# Tuning a minibinder against the UPF0102 protein A2017_06970

The target is A2017_06970, a bacterial protein of the UPF0102 family, or possibly one domain of it. Its site combines an exposed β-strand edge, nearby loops and one face of a helix.

Target sequence: MRLPSRANKPLGFAGEQAAADFLQQQGYRVVATNFYARHGEIDIIAEDQNTRIFVEVKTRSREYFASSCVITYKKQQSIIKAALEYNYKTKWPRNKNTRFDVALVNPIGVSFAIRYIPNAFSVTTEAII

Starting minibinder, 78 residues: GVYLDMRVATKNSIRITVYDAETGEKLDVLQLYVNPSEPTEELADRLIEFLEDEGRTPKSREDVVRLLRERMEEIRRR

Structure prediction before any mutation:
């Protein structure tokens, strides 16, 4: 029996690495990937001196590009809760920025494109964390 | 319509900036991760289809192909 070949990297794995590389090109330091918390997980955490960015990498299943752009309210709250835990554990100063971005990974034939969406969602006053 | 600018960003990716062809306004930035063995014209067709699906028809397919070919040649030289 032959194990399935993964010679072409899975789109999700390649997309996460590419999003991390993109952030580094923008001048951010990637400080964690695949952070797991009680109430959620965060794909990439990056920062500069003043801003910490929590990035969700969304890889589309094959057919619905437009509907795949939406991060549900429930998922947003899960990410926010995980970010709060990370910021608390790492003592991120309250006077510095926290931002939530999305990297959309879209297939282009056998290649793929990333559309990077800064400030894709935010903590509101109603979303006490 | 739109026009594109393309620059090699990494060993295997191209930064694509999308502009409104009438106003010159920047509409989007994409980072295209390429398979070097994929024929350039096929990649261009798929990229154009992707843009058209989002309502962003390029003014010139020939320009998209030319830009992409130049960038793919840069990538392949590495």
């Amino acid at each position: 029996m032959r194990l399935p070949s993964r010679a072409n990297k899975p789109l999700g794995f390649a997309g996460e690495q590419a999003a991390a590389d993109f952030l580094q090109q923008q001048g951010y330091r990637v400080v964690a990937t695949n952070f797991y918390a009680r109430h959620g997980e965060i794909d990439i955490i990056a920062e500069d001196q003043n801003t910490r960015i929590f990035v969700e990498v969304k890889t589309r299943s094959r057919e619905y590009f437009a509907s795949s752009c939406v991060i549900t309210y429930k998922k947003q709250q899960s990410i926010i809760k995980a970010a709060l835990e990370y910021n608390y554990k790492t003592k991120w100063p309250r006077n510095k920025n926290t931002r939530f971005d999305v990297a959309l990974v879209n297939p282009i034939g056998v290649s793929f494109a990333i559309r990077y969406i800064p400030n894709a969602f935010s903590v509101t006053t109603e979303a006490i964390i | 319509g739109v026009y594109l600018d393309m620059r090699v960003a990494t060993k295997n990716s191209i930064r694509i900036t999308v502009y409104d062809a009438e106003t010159g306004e920047k509409l989007d930035v994409l980072q295209l991760y390429v398979n070097p063995s994929e024929p350039t014209e096929e990649l261009a067709d798929r990229l154009i289809e992707f843009l058209e699906d989002e309502g962003r028809t390029p003014k010139s397919r020939e320009d998209v192909v030319r830009l992409l070919r130049e960038r793919m040649e840069e990538i392949r030289r590495r």

The complexes are computer models, and every binding outcome is a prediction drawn from them rather than a measurement.

At the start, the binder's third strand pairs with the target's backbone at Phe112 and Ile114, while its first helix lies over target Asn106 and Ile108. Each candidate is made from the current lead, initially this starting design, and compared with it.

## E38N

Glu38, in a binder loop, rests against target Val110 and hydrogen-bonds to target Ser111. Changing it to asparagine is predicted to weaken binding greatly. The candidate has no reliable placement on the target, and the change is dropped. Possibly the shorter, neutral side chain cannot maintain that hydrogen bond.

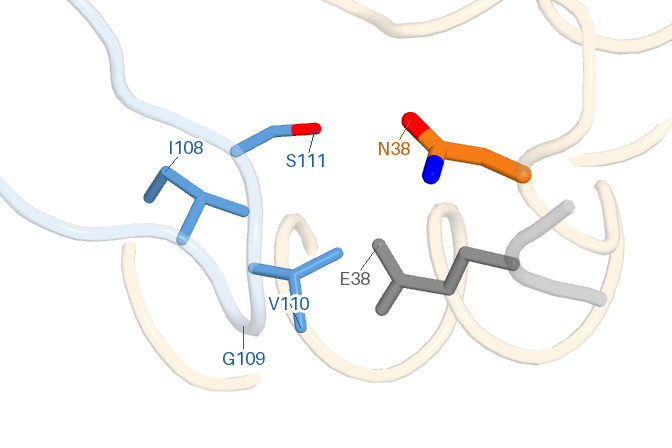
E38N beside target Val110 and Ser111, with the old side chain gray, the new one orange and target residues blue. Only one of the repeated predictions is pictured each time, with dashes for its possible hydrogen bonds; the text goes by what most predictions agree on, which may be fewer bonds.

## Q31L and Y33S

Both changes fall on the binder's pairing strand, where Gln31 touches target Phe22 and Tyr33 lies against target Ala18, Phe112 and Ile114. The pair underperforms badly in silico, leaving the binding mode uncertain. Losing the aromatic ring from a hydrophobic patch is a likely cause, although the two effects cannot be separated.

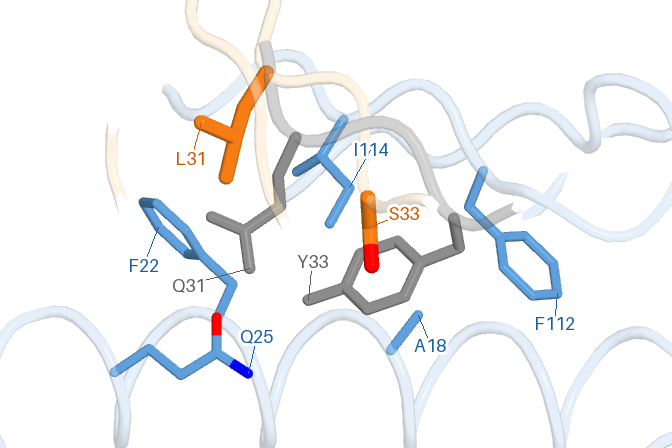
Q31L and Y33S near target Ala18, Phe22, Phe112 and Ile114.

## R15E and F50A

Binder Arg15, on the second strand, has no lasting target contact, whereas Phe50, on the first helix, covers target Asn106 and Ile108. This candidate is far inferior by the score, and no dependable complex emerges. Alanine would leave target Ile108 less buried, but the accompanying charge reversal may also matter.

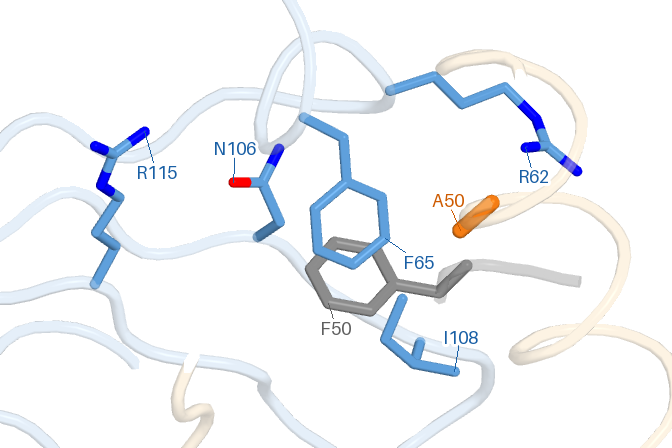
F50A with target Phe65, Asn106 and Ile108.

## L30A

Leu30, on the binder's third strand, leans on target Arg115. Trimming it to alanine is predicted to be strongly deleterious, and the binder's position becomes uncertain. Arginine has a long aliphatic stem beneath its charge, which leucine can probably cover and a methyl group cannot.

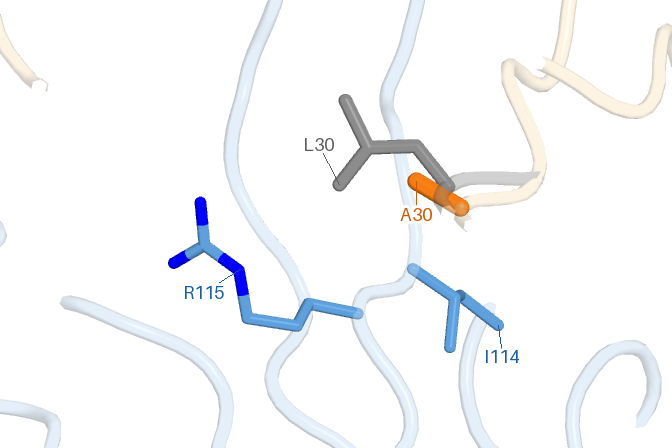
L30A, overlaid on the earlier design's pose, beside target Ile114 and Arg115.

## E38W and F50I

These changes replace binder Glu38, the partner of target Val110 and Ser111, and binder Phe50, the partner of target Asn106 and Ile108. Together they are predicted to weaken binding sharply, so the starting design remains the current lead. There is no trustworthy arrangement to inspect. Tryptophan may be too bulky for the loop, or isoleucine a poor substitute for a flat ring.

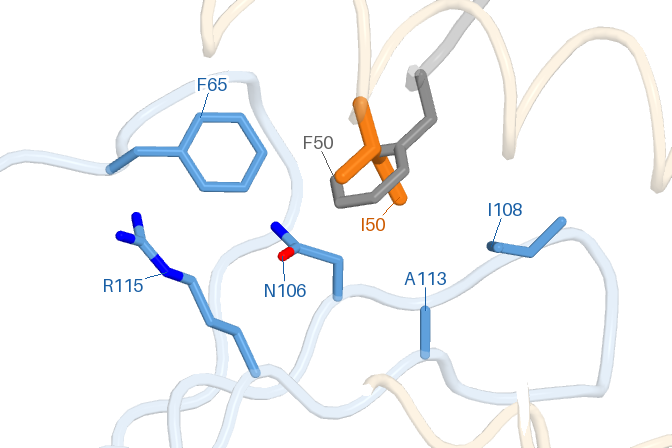
F50I among target Asn106, Ile108 and Ala113.

## T10S and R46S

Thr10, on the binder's first strand, contacts target Gln25, and Arg46, on its first helix, contacts target Ile108 and Gly109. The double serine candidate outperforms the starting design in silico and becomes the current lead.

Binder Ser10 only grazes target Gln25, which now hydrogen-bonds to binder Gln31. Binder Ser46 keeps target Ile108 but gives up Gly109. Smaller side chains may let the surfaces settle together, though neither change can be credited alone.

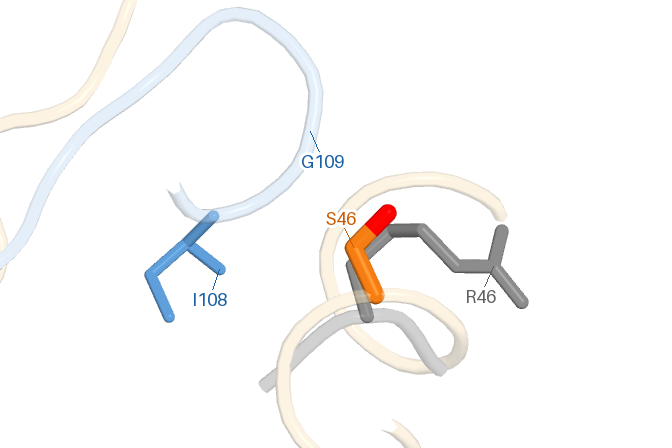
R46S next to target Ile108 and Gly109.

## V34P

Binder Val34 sits in the loop just after the pairing strand and brushes target Ser111. Proline here is predicted to be beneficial and is carried forward.

Its own contact stays just as light, but binder Asn35 now rests on target Val110, while the backbone of binder Tyr33 loses its hydrogen bond to target Ser111. Proline restricts backbone rotation, so it may hold the loop in a shape that suits the target.

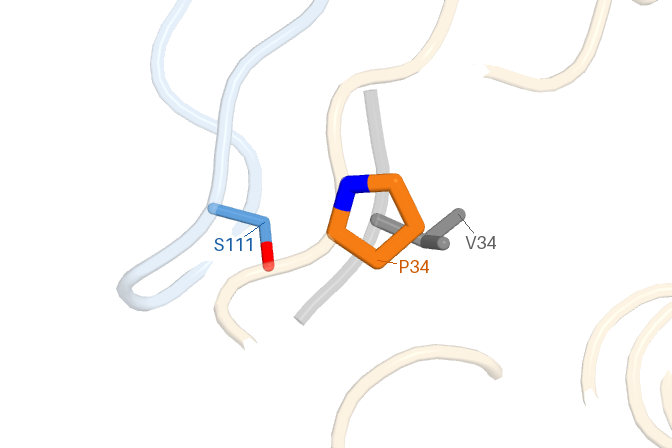
V34P beside target Ser111.

## Y33I and F50R

Two binder aromatics change here: Tyr33, against target Ala18, Phe112 and Ile114, and Phe50, against target Asn106 and Ile108. By the score, the result is far inferior to the current lead.

Binder Ile33 preserves the backbone pairing but packs against target Phe22 and Ile114, and binder Arg50 meets target Phe65 and Ile108. The hydrogen bond from binder Gln31 to target Gln25 disappears. Probably one or both rings cover hydrophobic surface better than a smaller or charged replacement can.

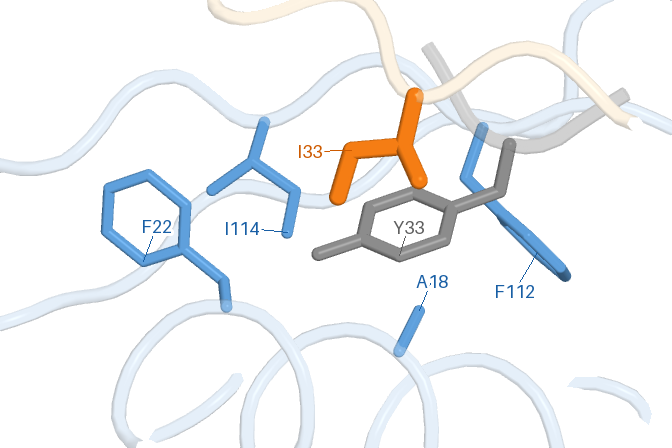
Y33I amid target Ala18, Phe22, Phe112 and Ile114.

## L30F and L32I

On the binder's pairing strand, Leu30 touches target Arg115 and Leu32 touches target Ile108. Exchanging them for phenylalanine and isoleucine is predicted to weaken binding by a wide margin.

Both new side chains contact target Ala113 instead, and binder Leu47 picks up target Ile108. Shape seems to matter as well as hydrophobicity. Losing the contact between binder position 30 and target Arg115 would also fit the L30A result.

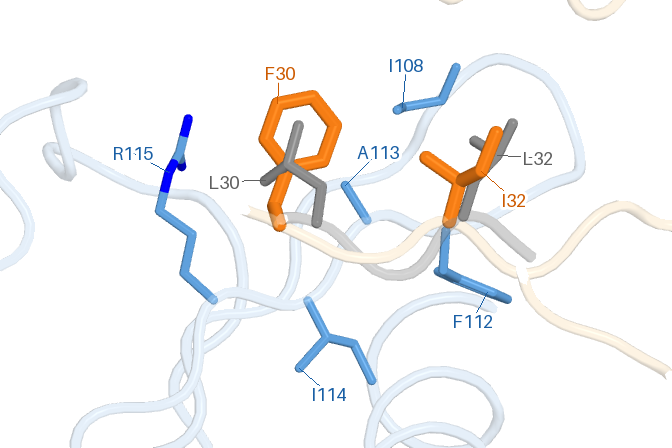
L30F and L32I opposite target Ile108, Ala113 and Arg115.

## L67K

Leu67, on the binder's second helix, makes no persistent contact with the target. Lysine is predicted to be neutral and is not retained. It also stays clear of the interface, which probably explains the indifference.

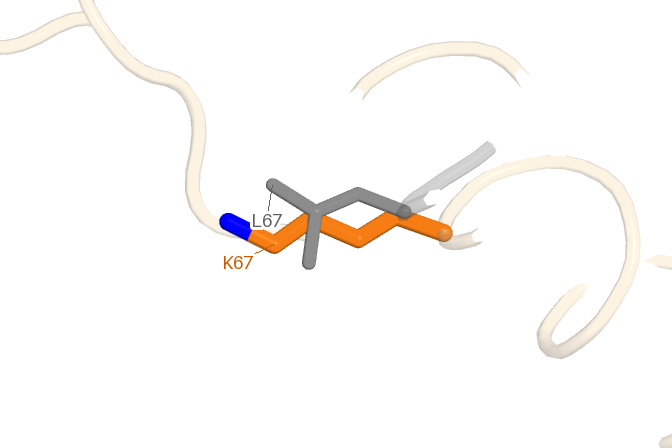
L67K, with no target residue near enough to draw.

## R15E and D53N

Neither Arg15, on the binder's second strand, nor Asp53, on its first helix, engages the target steadily. Changing both is predicted to strengthen binding, and this candidate takes over as the current lead.

Binder Glu15 still has no stable partner, binder Asn53 skims target Tyr64, and binder Gln31 loses its hydrogen bond to target Gln25. These contacts do not explain the gain. The presence of R15E in an improved design does, however, point toward F50A as the trouble in the earlier pair.

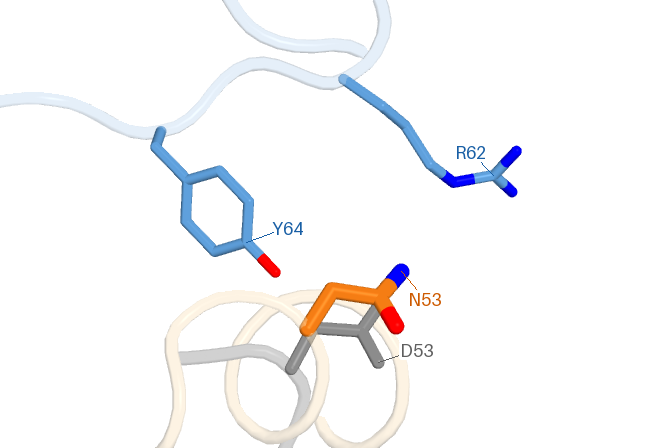
D53N near target Arg62 and Tyr64.

## R56S

Arg56, in a binder loop, puts a positive charge close to target Arg115. With serine there, the candidate performs about the same in silico, and the current lead keeps its arginine. Binder Ser56 makes no regular target contact. The repulsion it removes may be mild, perhaps because solvent screens it.

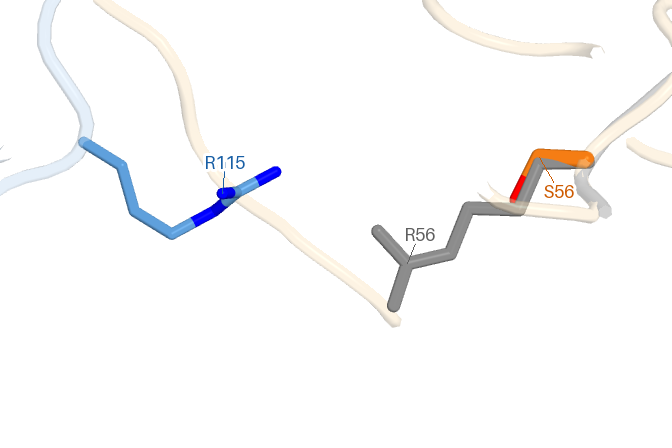
R56S near target Arg115.

## F50S and E54R

On the binder's first helix, Phe50 covers target Asn106 and Ile108, and Glu54 forms a salt bridge with target Arg115. Replacing the two is predicted to be highly deleterious.

Binder Ser50 hydrogen-bonds to target Asn106 and still touches Ile108. Binder Arg54 reaches target Tyr64, Phe65 and Arg115, setting like charges together. Elsewhere, binder Asp28 and Leu30 stop packing against target Arg115, and binder Tyr33 loses a hydrogen bond that it makes in the current lead to the backbone of target Ala18. A new bond from binder Ser13 to target Gln25 apparently cannot offset the charge reversal, the missing ring, or both.

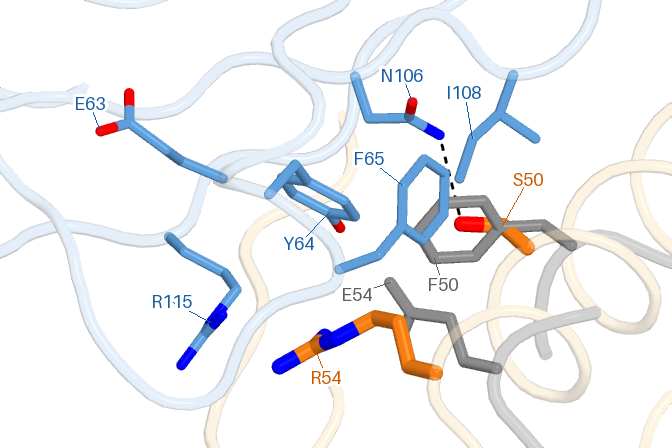
F50S and E54R with target Tyr64, Phe65, Asn106, Ile108 and Arg115.

## Q31F and L43M

Binder Gln31 lies against target Phe22 and pairs through its backbone with target Ile114. Leu43, on the binder's first helix, lightly contacts target Ile108 and Ser111. This candidate underperforms the current lead in silico.

Both new residues keep those contacts, but binder Tyr33 loses its hydrogen bond to target Ala18. A larger ring at binder position 31 may nudge the tyrosine, though methionine could contribute.

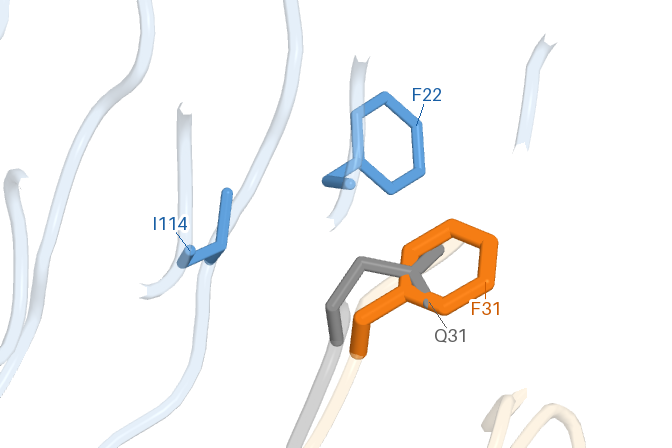
Q31F against target Phe22 and Ile114.

## L32I and N53P

Binder Leu32 rests on target Ile108, while binder Asn53 just reaches target Tyr64. The combination is predicted to weaken binding severely.

Contacts actually expand: binder Ile32 and Phe50 add target Ala113, binder Pro53 presses on target Tyr64, and binder Leu43 on target Ile108. Proline may distort the first helix, since it lacks a backbone hydrogen-bond donor. L32I is also suspect, having appeared in another poor pair.

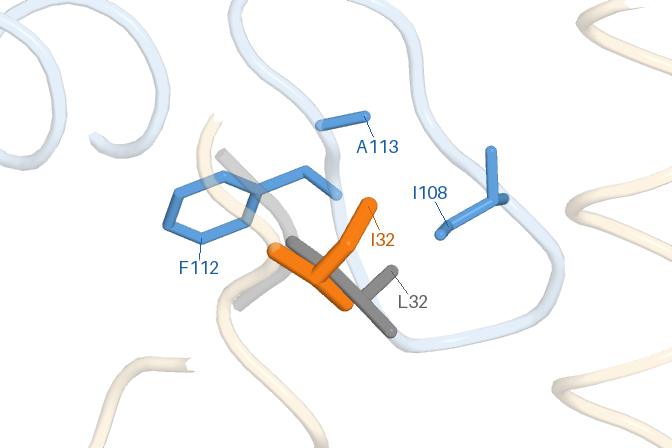
L32I beside target Ile108, Phe112 and Ala113.

## A9S and Q31K

Ala9, on the binder's first strand, makes glancing contact with target Gln25, and binder Gln31 meets target Phe22 and the backbone of Ile114. The candidate is inferior by the score and is set aside.

Binder Ser9 and Lys31 preserve those contacts, yet the bond from binder Tyr33 to target Ala18 is lost again. Its loss alongside both Q31F and Q31K suggests that glutamine helps the tyrosine sit well, although neither change is tested alone.

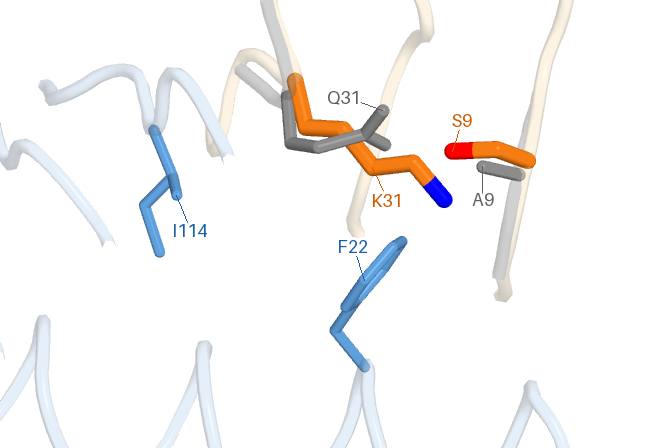
Q31K and A9S, with target Phe22 and Ile114.

## The final design: T10S, R15E, V34P, R46S and D53N

The best design overall is the candidate that adds R15E and D53N to T10S, R46S and V34P.

Final sequence: GVYLDMRVASKNSIEITVYDAETGEKLDVLQLYPNPSEPTEELADSLIEFLENEGRTPKSREDVVRLLRERMEEIRRR

It far outperforms the start in silico, and its interface is modeled with confidence. The original strand pairing persists. In addition, binder Asn35 touches target Val110 and makes a backbone hydrogen bond to target Ser111, and binder Glu49 forms a salt bridge with target Arg62.

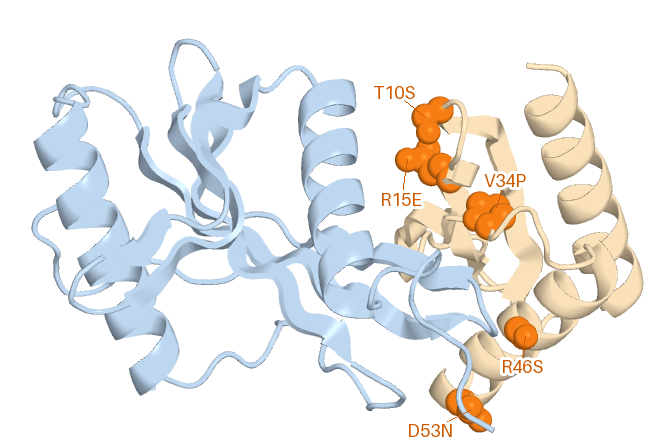
The whole final complex, with the target pale blue, the binder pale orange and side chains that differ from the start as orange spheres.

## What this target wants from a binder

The predictions favor a binder strand whose positions 31 and 33 pair with the backbone of target Ile114 and Phe112. Glutamine is preferred at 31, against target Phe22, and tyrosine at 33, where it both covers hydrophobic surface and bonds to target Ala18.

Target Arg115 appears best served by binder Leu30 together with the acids Asp28 and Glu54. Target Ile108 suits binder Leu32, the ring of Phe50 and a small Ser46. Beside target Val110 and Ser111, the models favor a binder loop carrying Pro34, Asn35 and Glu38.

The predictions disfavor shortening binder Leu30 or Glu38, each tested alone. Paired changes also argue, less directly, against removing either aromatic ring, reshaping the strand's leucines, putting a positive charge at binder position 54, or placing proline in the first helix. The predicted gains come from the margins of the interface, with its central side chains left intact.